# Minibinder mutations against a RepA family protein

The target is a RepA family protein from Acetobacteraceae.

Target sequence: MARPPTPPKEGKTASEKPPSPPAREKAATAGRARRQKSLLPDLFDSPLRGKVRGQRGIMAYPFFHLGKTAPTREVLRYDDGQVRIEVAPGPSGIATIYDKDLILYIASLMAEKLRRGELQPDDPKPDREFTFTAHDFFRVAGRDTAGKAYDRLLQMLQRLQGTQVRTNIEMAGEGTDGVFSWIDAVNTRYRRNARKEKELVSVSVTLCAWLYRGILNDTRLLTFADEYFDLAPLERRLYEIAKAEDVDEAGWSIGIEDLHARVGTRGLLRHFGQFLTDLEQNQRLIEFDIGLHRPQQDTPRRGRPGYEGTIVTFTARAKAPLPRRLSAARGESNPETEEGPATGEP

Starting binder: MSPTMRQNFQLIKRVAPFYRYARDELYAAKAAGASRKQLKALYKKFERELFAFYKRLEREAKRKMPKSLPVLKSAYKFYARLLKRVFNLL

Computed backbone of the complex, before any changes:
């Protein structure tokens, strides 16, 4: 068995530290800690916490199945006349939006390497291989590290390696007519513990050239809140789309039919509209407020309002102002005027 | 896109910038040390101005695009609620 490459040990990686206090606390507590996102910040923080990055093209459009069970016989299609996407299953089915967590993790590793000068955009022979520990990935993605986590990670890698993608989306001005997978190669290294159970030592993943090029040359990678990993599939897609559109306080609007297509759900428009209505009422999406604007119906249905022609508006959520500095804030303040916005604004 | 749908998007685009302007002015006033009473007066001013703007658009829409009235009212209510939330955060 070939040893995985030994990367330089630069900085202090929390992923290589001994098991966290939850292992001391009992197995039952470990499940709750995964669900709650660590409440013991200094013991469980990854170097990538607060540094999660995403690539715009794969966030704006539907490349992943929205559900936990990977389809094995269906092709996912999106076509709006400008962007075309086809996603076909491999032997393990189509990669799911939960498998996309690994893609976000790799993009975040790449962004950090670029920031530190350890990866160069002009390298004539780019190394698309990324080595990490399963434990570090689980901490960043807020995943349970107990039980069958090893097997679940291997199945995720199998889906990512087997999923077949065709698209006309260009990365750094270049496209491909061919079919590619998210991951070209996977190498795992394991060791057996005292109970002869397999424990992953490291995982090495070769990212596909298309996405590698996209991340490497994206001057404005998307910054994702760590809470993204707690979102349900539809909430993830809404968040990803809003981030990819650079939604701000003035807002961004889209017709519900177009949004339904860009989300990539196989659910009915009626069910999607009901989901958005609930979301408008409780505003549980992170970072963004959602508004629905329904047109007048010609013939209203009894007890079941239609959603056709609804416009959905996203706006960046207002935040509480930062606390005032006592002395500096009272300096040369400009008094507010009575001038309001002009009428007939564009 | 249908002409009605294009009109619906344009109406939302006309309401949205008022909210951003009003939000920025309220935050600037807070940062400048405005009292709660001063902030409430400013919020009430913007609330009235947004409603007046909405009523002008409503009169225009009744003549030119009556099918867009529900979208316009919904957009107004949405941004009015967002403006109230901004004030409540201050």
């Amino acid at each position: 068995m070939a040893r995985p490459p030994t990367p330089p040990k630069e900085g202090k990686t929390a992923s290589e530290k001994p098991p966290s206090p939850p292992a001391r606390e009992k197995a039952a507590t470990a499940g709750r800690a995964r669900r709650q996102k660590s409440l013991l910040p200094d013991l469980f923080d990854s170097p990538l916490r607060g540094k999660v990055r995403g690539q715009r093209g794969i966030m704006a459009y539907p490349f992943f199945h929205l559900g936990k069970t990977a389809p094995t016989r269906e092709v996912l299609r999106y076509d709006d006349g400008q962007v075309r996407i086809e996603v076909a299953p491999g032997p393990s089915g189509i990669a799911t939006i939960y498998d996309k967590d690994l893609i976000l993790y790799i993009a975040s590793l790449m962004a950090e390497k670029l920031r530190r000068g350890e990866l160069q955009p002009d390298d004539p022979k780019p190394d698309r291989e990324f080595t990490f520990t399963a434990h570090d990935f689980f901490r960043v993605a807020g995943r349970d590290t107990a039980g069958k986590a090893y097997d679940r990670l291997l199945q995720m890698l199998q889906r990512l390696q087997g999923t077949q993608v065709r698209t006309n989306i260009e990365m750094a001005g270049e496209g491909t007519d061919g079919v590619f997978s998210w991951i070209d190669a996977v190498n795992t290294r394991y060791r057996r513990n005292a109970r002869k159970e397999k424990e992953l030592v490291s995982v090495s993943v070769t990212l596909c050239a298309w996405l590698y090029r996209g991340i490497l040359n994206d001057t404005r990678l998307l910054t994702f809140a760590d809470e993204y990993f707690d979102l349900a599939p539809l909430e993830r897609r809404l968040y990803e789309i809003a981030k990819a559109e650079d939604v701000d306080e003035a807002g961004w609007s889209i017709g519900i039919e177009d949004l339904h297509a860009r989300v990539g759900t196989r659910g009915l428009l009626r069910h999607f509209g009901q989901f958005l209505t609930d979301l408008e009422q409780n505003q549980r999406l992170i970072e963004f407020d959602i508004g629905l604007h329904r047109p007048q119906q010609d013939t209203p249905r009894r007890g079941r309002p239609g959603y056709e022609g609804t416009i959905v508006t996203f706006t960046a959520r207002a935040k509480a102002p930062l606390p005032r500095r006592l002395s500096a804030a009272r300096g040369e303040s400009n008094p507010e005027t009575e001038e309001g916005p002009a009428t007939g604004e564009p | 896109m249908s002409p009605t749908m294009r009109q619906n998007f344009q109406l939302i685009k006309r309401v949205a910038p008022f909210y951003r302007y009003a939000r920025d002015e309220l935050y600037a006033a807070k940062a400048a040390g405005a009292s709660r009473k001063q902030l409430k007066a400013l919020y009430k001013k913007f609330e009235r101005e947004l409603f007046a703007f909405y009523k002008r658009l409503e009169r225009e829409a009744k003549r030119k695009m009556p099918k867009s009235l529900p979208v316009l009212k919904s957009a107004y209510k949405f941004y009015a609620r967002l403006l109230k939330r901004v004030f409540n955060l201050l």

Every structure and effect reported here comes from computer prediction rather than measurement.

## Step 1: F9W, I12V, Y21T and K30R

Carrying these helix 1 mutations, the binder was predicted to attach less firmly than the starting design, which remained the template. F9 had rested against target S253, I254 and I311. The larger W9 hydrogen-bonded to the S253 backbone but lost I254, and the binder shifted. V12 kept I12's contacts with target H293 and I311, while T21 and R30 had no lasting partners. Tryptophan may have fitted poorly, but the cause was not isolated.

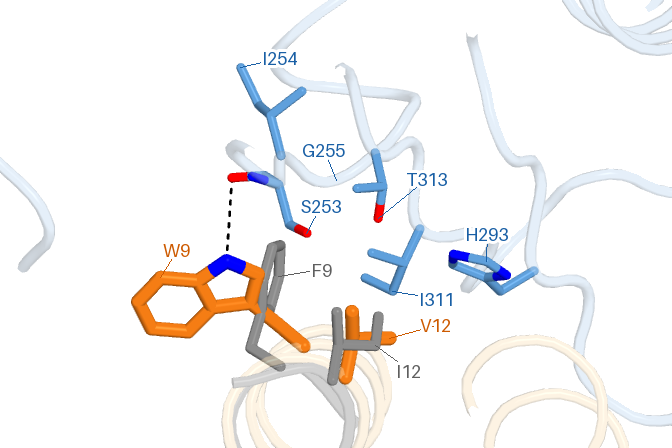
F9W and I12V near target S253, I254, H293 and I311, with old side chains gray, new ones orange and target residues blue. Here and below, any dashes link polar atoms that lie close in one sampled model; only those that persist from model to model count as bonds in the text.

## Step 2: M5W

M5W made the binder less sticky in the prediction and was dropped. M5, early in helix 1, had leaned on target G309 and I311. W5 kept both and also reached G255 and T310, so broader contact brought no benefit. Perhaps flexible methionine adapted to this surface better than a rigid indole ring.

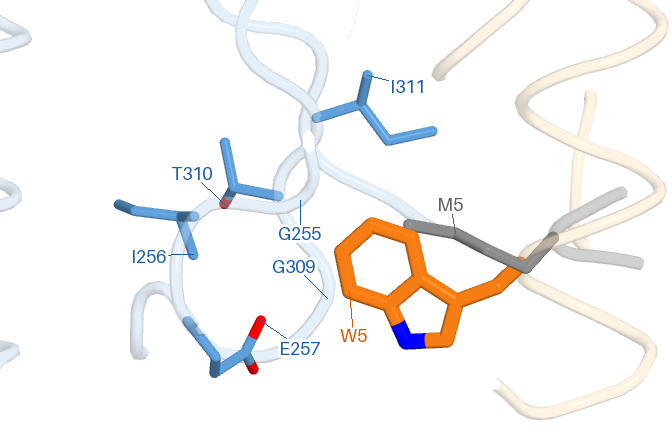
M5W beside target G255, G309, T310 and I311.

## Step 3: K45R

With K45R, the modelled interaction roughly matched the template's, and the template stayed. The binder shifted, but neither side chain at this helix 2 position had steady contact with the target. Swapping positive residues away from the interface plausibly changed little.

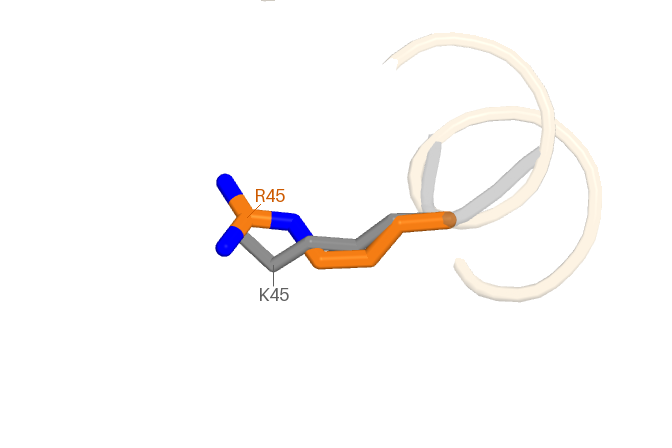
K45R, with the old binder overlaid on the new pose and no target residue near enough to draw.

## Step 4: A75Q

A75Q appeared to compromise predicted binding severely and was discarded. A75, in helix 3, had only grazed target H293. The variant could not be placed confidently, so its contacts were unknown. My reading is that alanine occupied a tight space where a longer side chain would hold the helix away from the target.

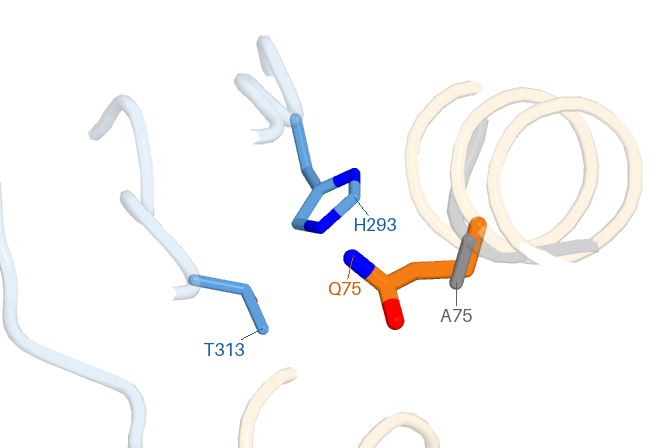
A75Q overlaid on the earlier pose, near target H293 and T313.

## Step 5: K45F, Y79F, R81Q and L82F

In this variant, predicted recognition of the target was far poorer, and the template was retained. No reliable binding arrangement emerged. In helix 3, Y79 had hydrogen-bonded to the backbone of target A250, L82 had lain against D289 and T315, and R81 had brushed E280 and Q283. The binder's K45 had no steady partner. Removing the tyrosine hydroxyl or crowding position 82 could each explain the loss.

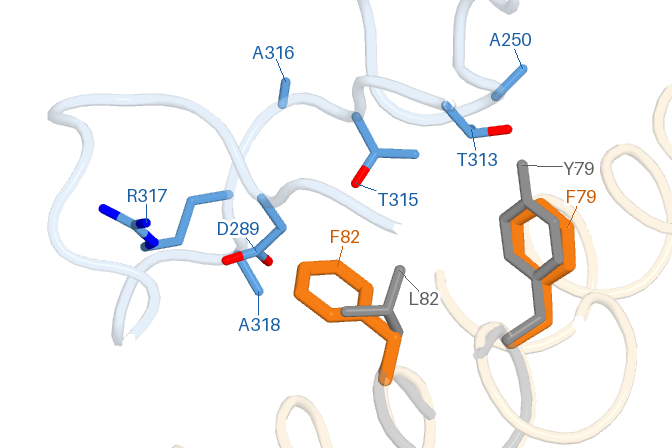
L82F and Y79F overlaid on the earlier pose, near target A250, D289 and T315.

## Step 6: P17F, A28H, A32Y and A75Y

Carrying these mutations, the binder was expected to attach much less firmly, and none was kept. Its placement was again uncertain. The replaced helix 1 residues had no stable target contacts, whereas A75 sat close to target H293. Together with A75Q, this suggested little room at position 75, though the other bulky replacements may have contributed.

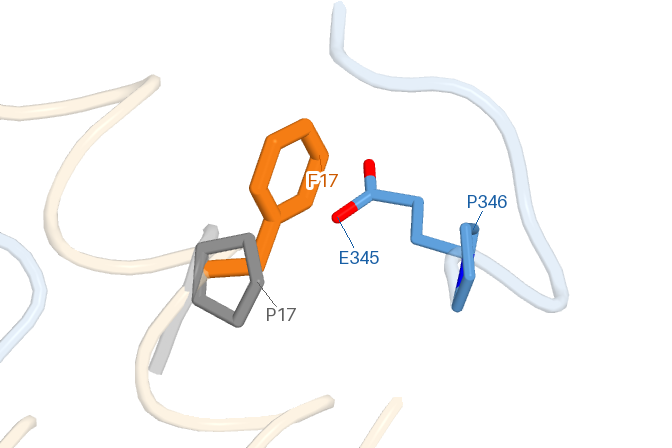
P17F overlaid on the earlier pose, near target E345 and P346.

## Step 7: R85K

R85K left the binder about as sticky as before in the model, so R85 stayed. Both side chains formed a salt bridge from helix 3 to target D289, and both sat near the like charge of target R317. Either positive residue apparently served here.

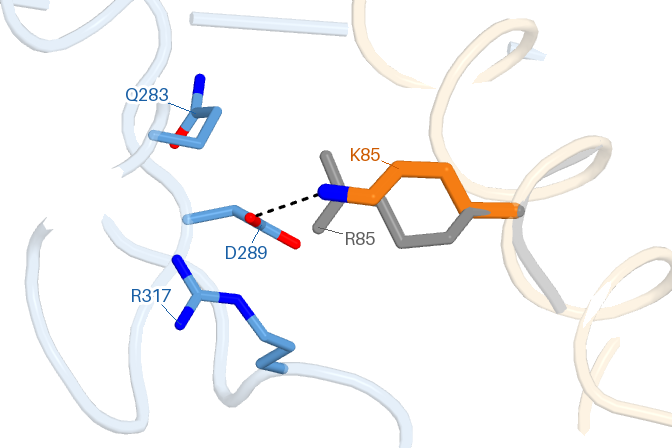
R85K near target D289 and R317, with the old binder overlaid on the new pose.

## Step 8: E25D, Y27A, F46Y and L89M

With this set, the computed interaction was about equal to the template's, and the mutations were not adopted. As the binder shifted, D25 avoided E25's unfavorable proximity to target E336. A27 lost the tyrosine's hydrogen bond to the target K319 backbone but still touched P321. M89 retained target K319 and lost A318, while position 46 stayed off the interface. These contacts may have been dispensable, or gains and losses may have cancelled.

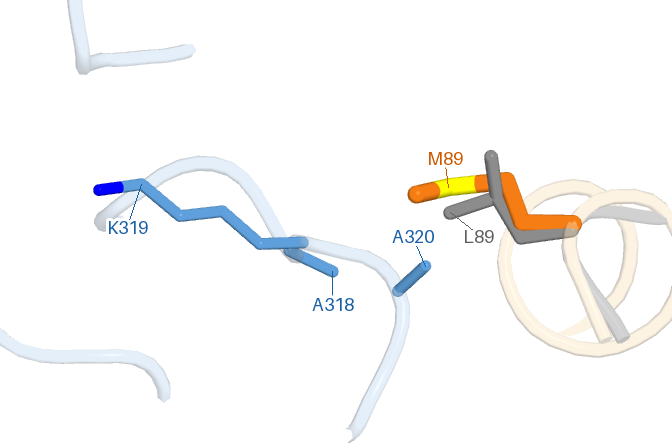
L89M near target A318 and K319, with the old binder overlaid on the new pose.

## Step 9: Y19F, R20Q, Y27H and K67L

This combination appeared to weaken predicted binding greatly and was rejected. R20, in helix 1, had formed a salt bridge with target D248 and rested on A250. Neutral Q20 lay against E249 instead. F19, H27 and L67 only skimmed the target. The binder moved, separating its F78 from target T313 and its L89 from A318 and K319. The missing salt bridge was a plausible cause, though not an isolated one.

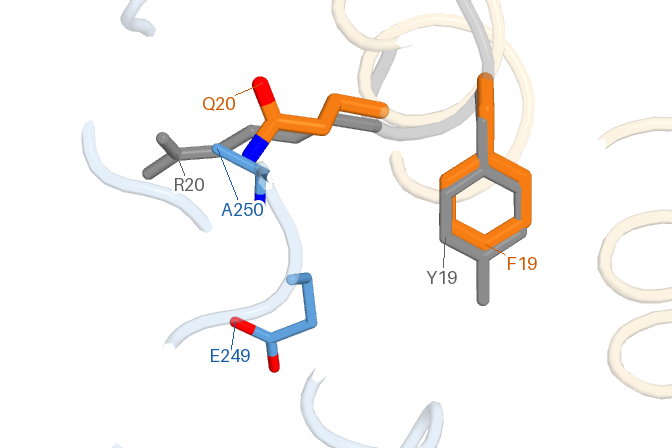
R20Q and Y19F near target E249 and A250, with the old binder overlaid on the new pose.

## Step 10: R20L

In the R20L variant, predicted recognition was far poorer, so the template kept R20. The model found no dependable way to seat this binder. Leucine cannot pair with target D248 and would put a greasy group beside an acidic loop. This single mutation showed that R20 mattered and, alongside R20Q, pointed to its charge as the likely reason.

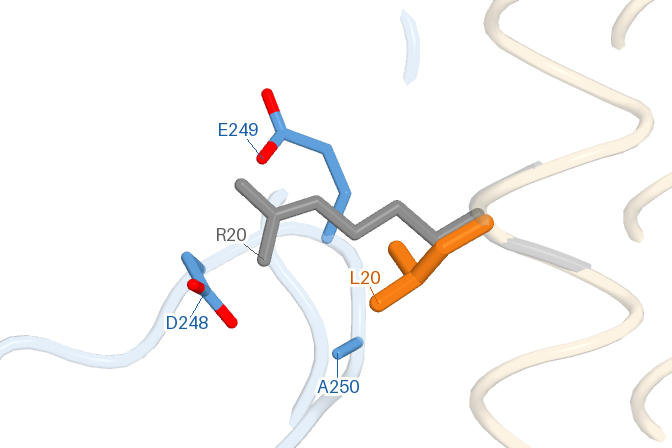
R20L overlaid on the earlier pose, near target D248, E249 and A250.

## Step 11: F9I

Carrying F9I, the binder was predicted to attach about as firmly, and the template was unchanged. I9 kept target S253 and I311 but lost I254. Nearby, the binder's M5 gained target G255 and its N8 gained I311, while F78 lost T313. An aromatic ring thus seemed unnecessary, and losing I254 was unlikely to explain step 1 by itself.

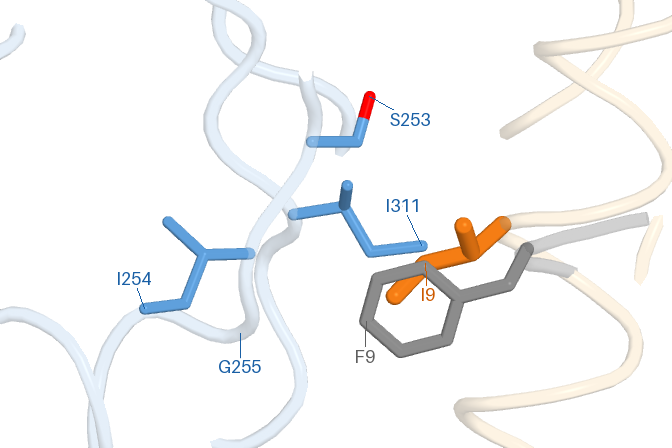
F9I beside target S253, I254 and I311.

## Step 12: Y27R

Y27R made the binder neither clearly more nor less sticky in the prediction and was not kept at this step. The helix 1 position gave up target K319 and P321 for a salt bridge with E249. In the shifted complex, the binder's Y19 gained target A250 and its L82 lost D289. It looked like an even trade.

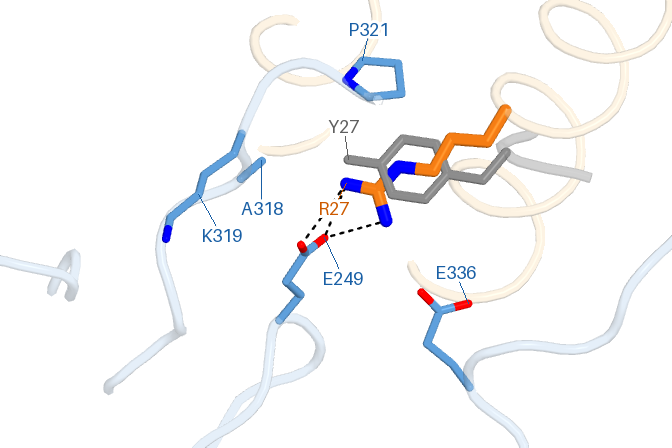
Y27R among target E249, K319 and P321.

## Step 13: R14P

With R14P, the modelled interaction was much weaker than the template's, and the mutation was dropped. R14 had only brushed target E345 and P346, and P14 made no steady contact. The binder moved, and despite new contacts elsewhere, its I12 lost target H293. Proline lacks the backbone NH needed for helical hydrogen bonding, so it may have distorted helix 1.

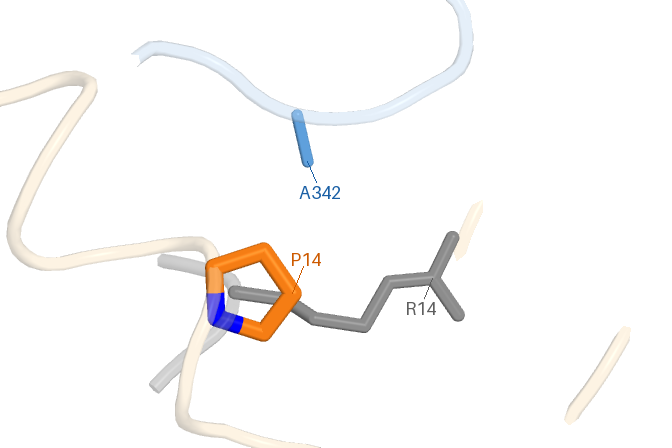
R14P near target A342, with the old binder overlaid on the new pose.

## Step 14: F9G

F9G appeared to damage predicted binding badly and was discarded. Glycine lost all steady contact with target S253, I254 and I311. The binder shifted, bringing its M5 to target G255 and its A16 to A250, without making up the loss. Since isoleucine was tolerated, position 9 probably needed moderate hydrophobic bulk. Glycine may also have loosened the helix.

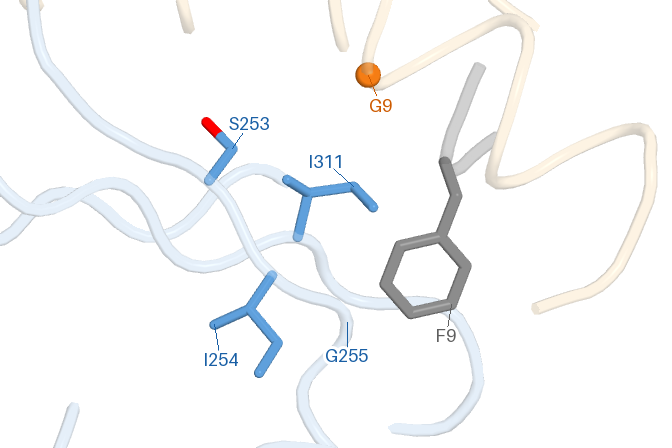
F9G beside target S253, I254 and I311.

## Step 15: P70A

In the P70A variant, predicted recognition was better, and it became the new template. P70, in helix 3, had sat against target P295 and Q296. A70 kept only Q296 as the binder repositioned, so the contacts did not explain the gain. Alanine may have let the helix settle more comfortably against this target loop.

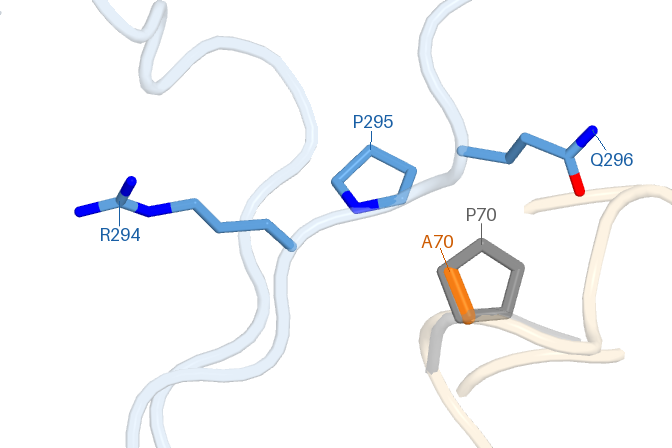
P70A near target P295 and Q296, with the old binder overlaid on the new pose.

## Step 16: Q7Y, P17G, Y19F and Y27R

Carrying these mutations, the binder was expected to attach more firmly than the P70A template, and all were carried forward. Y19 had only grazed target E249 and A318, whereas F19 nestled against E249 and A250. R27 exchanged a hydrogen bond to the target K319 backbone for a salt bridge with E249. Positions 7 and 17 remained without steady partners.

In the shifted complex, the binder's Y79 also leaned on target A250, while L82 lost D289 and L90 lost P321. A closer fit around E249 and A250 may have helped, as might removing a helix 1 proline. No single mutation earned the credit: Y27R alone had been neutral on the earlier template, and Y19F had been part of the unfavorable set in step 9.

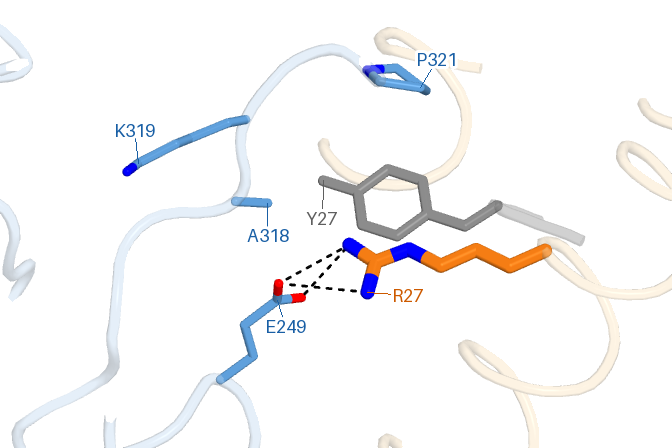
Y27R near target E249, K319 and P321.

## Step 17: T4I, R14E, E49Q and A70P

These mutations rendered the binder far less sticky in the prediction, and the template stood. A70, which in this template touched target P295 and Q296, lost both on becoming proline. I4 met target A250, far along the interface from the N-terminal region's usual partners, suggesting a substantial rearrangement. Positions 14 and 49 had no steady contacts before or after. Restoring proline was a reasonable suspect given step 15, but could not be blamed alone.

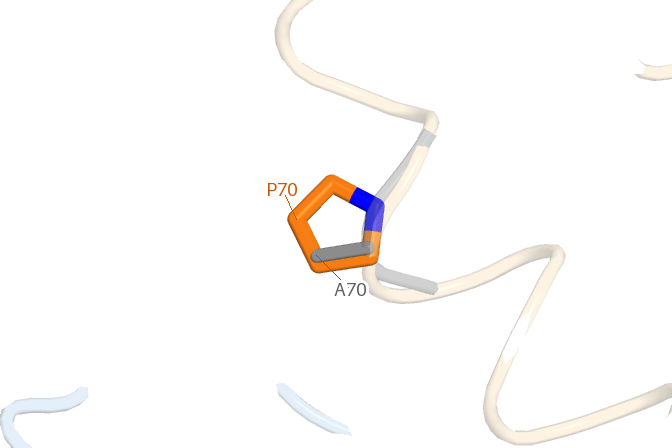
A70P, with the old binder overlaid on the new pose and no target residue near enough to draw.

## The resulting design

The best design overall came from step 16 and carried Q7Y, P17G, Y19F, Y27R and P70A. Its predicted binding was far better than the starting binder's, and its interface was modelled with confidence.

Final binder: MSPTMRYNFQLIKRVAGFFRYARDELRAAKAAGASRKQLKALYKKFERELFAFYKRLEREAKRKMPKSLAVLKSAYKFYARLLKRVFNLL

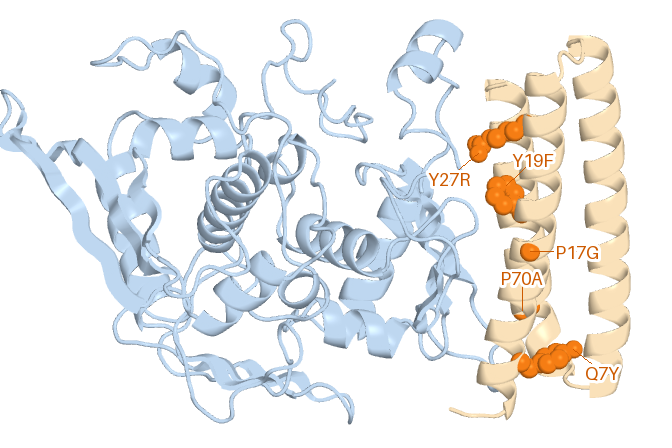
The whole final complex, with the target pale blue, the binder pale orange and side chains that differ from the start as orange spheres.

## What this target wants from a binder

The predictions favored helices 1 and 3 lying across the target's strands and adjoining loops. In helix 1, M5, F9 and I12 supplied hydrophobic cover around target I311. Position 9 accepted phenylalanine or isoleucine, while glycine there and tryptophan at position 5 were unfavorable.

At the target's acidic loop, the models favored arginine at position 20, paired with D248. The binder's R23 and R27 engaged E249, and F19 covered E249 and A250, although their separate benefits were not established.

Along helix 3, the predictions favored alanine at position 70 beside target P295 and Q296, and a small residue at position 75. The binder's S74 hydrogen-bonded to target L292 and H293, F78 spread across the strands, Y79 hydrogen-bonded to the A250 backbone, and L82 met T315. These looked worth preserving, though none was tested alone. Arginine or lysine at position 85 served target D289.

The computed results argued against removing R20's charge, enlarging A75, or placing proline at position 14 or 70. Extra bulk or an added salt bridge did not by itself ensure better predicted binding.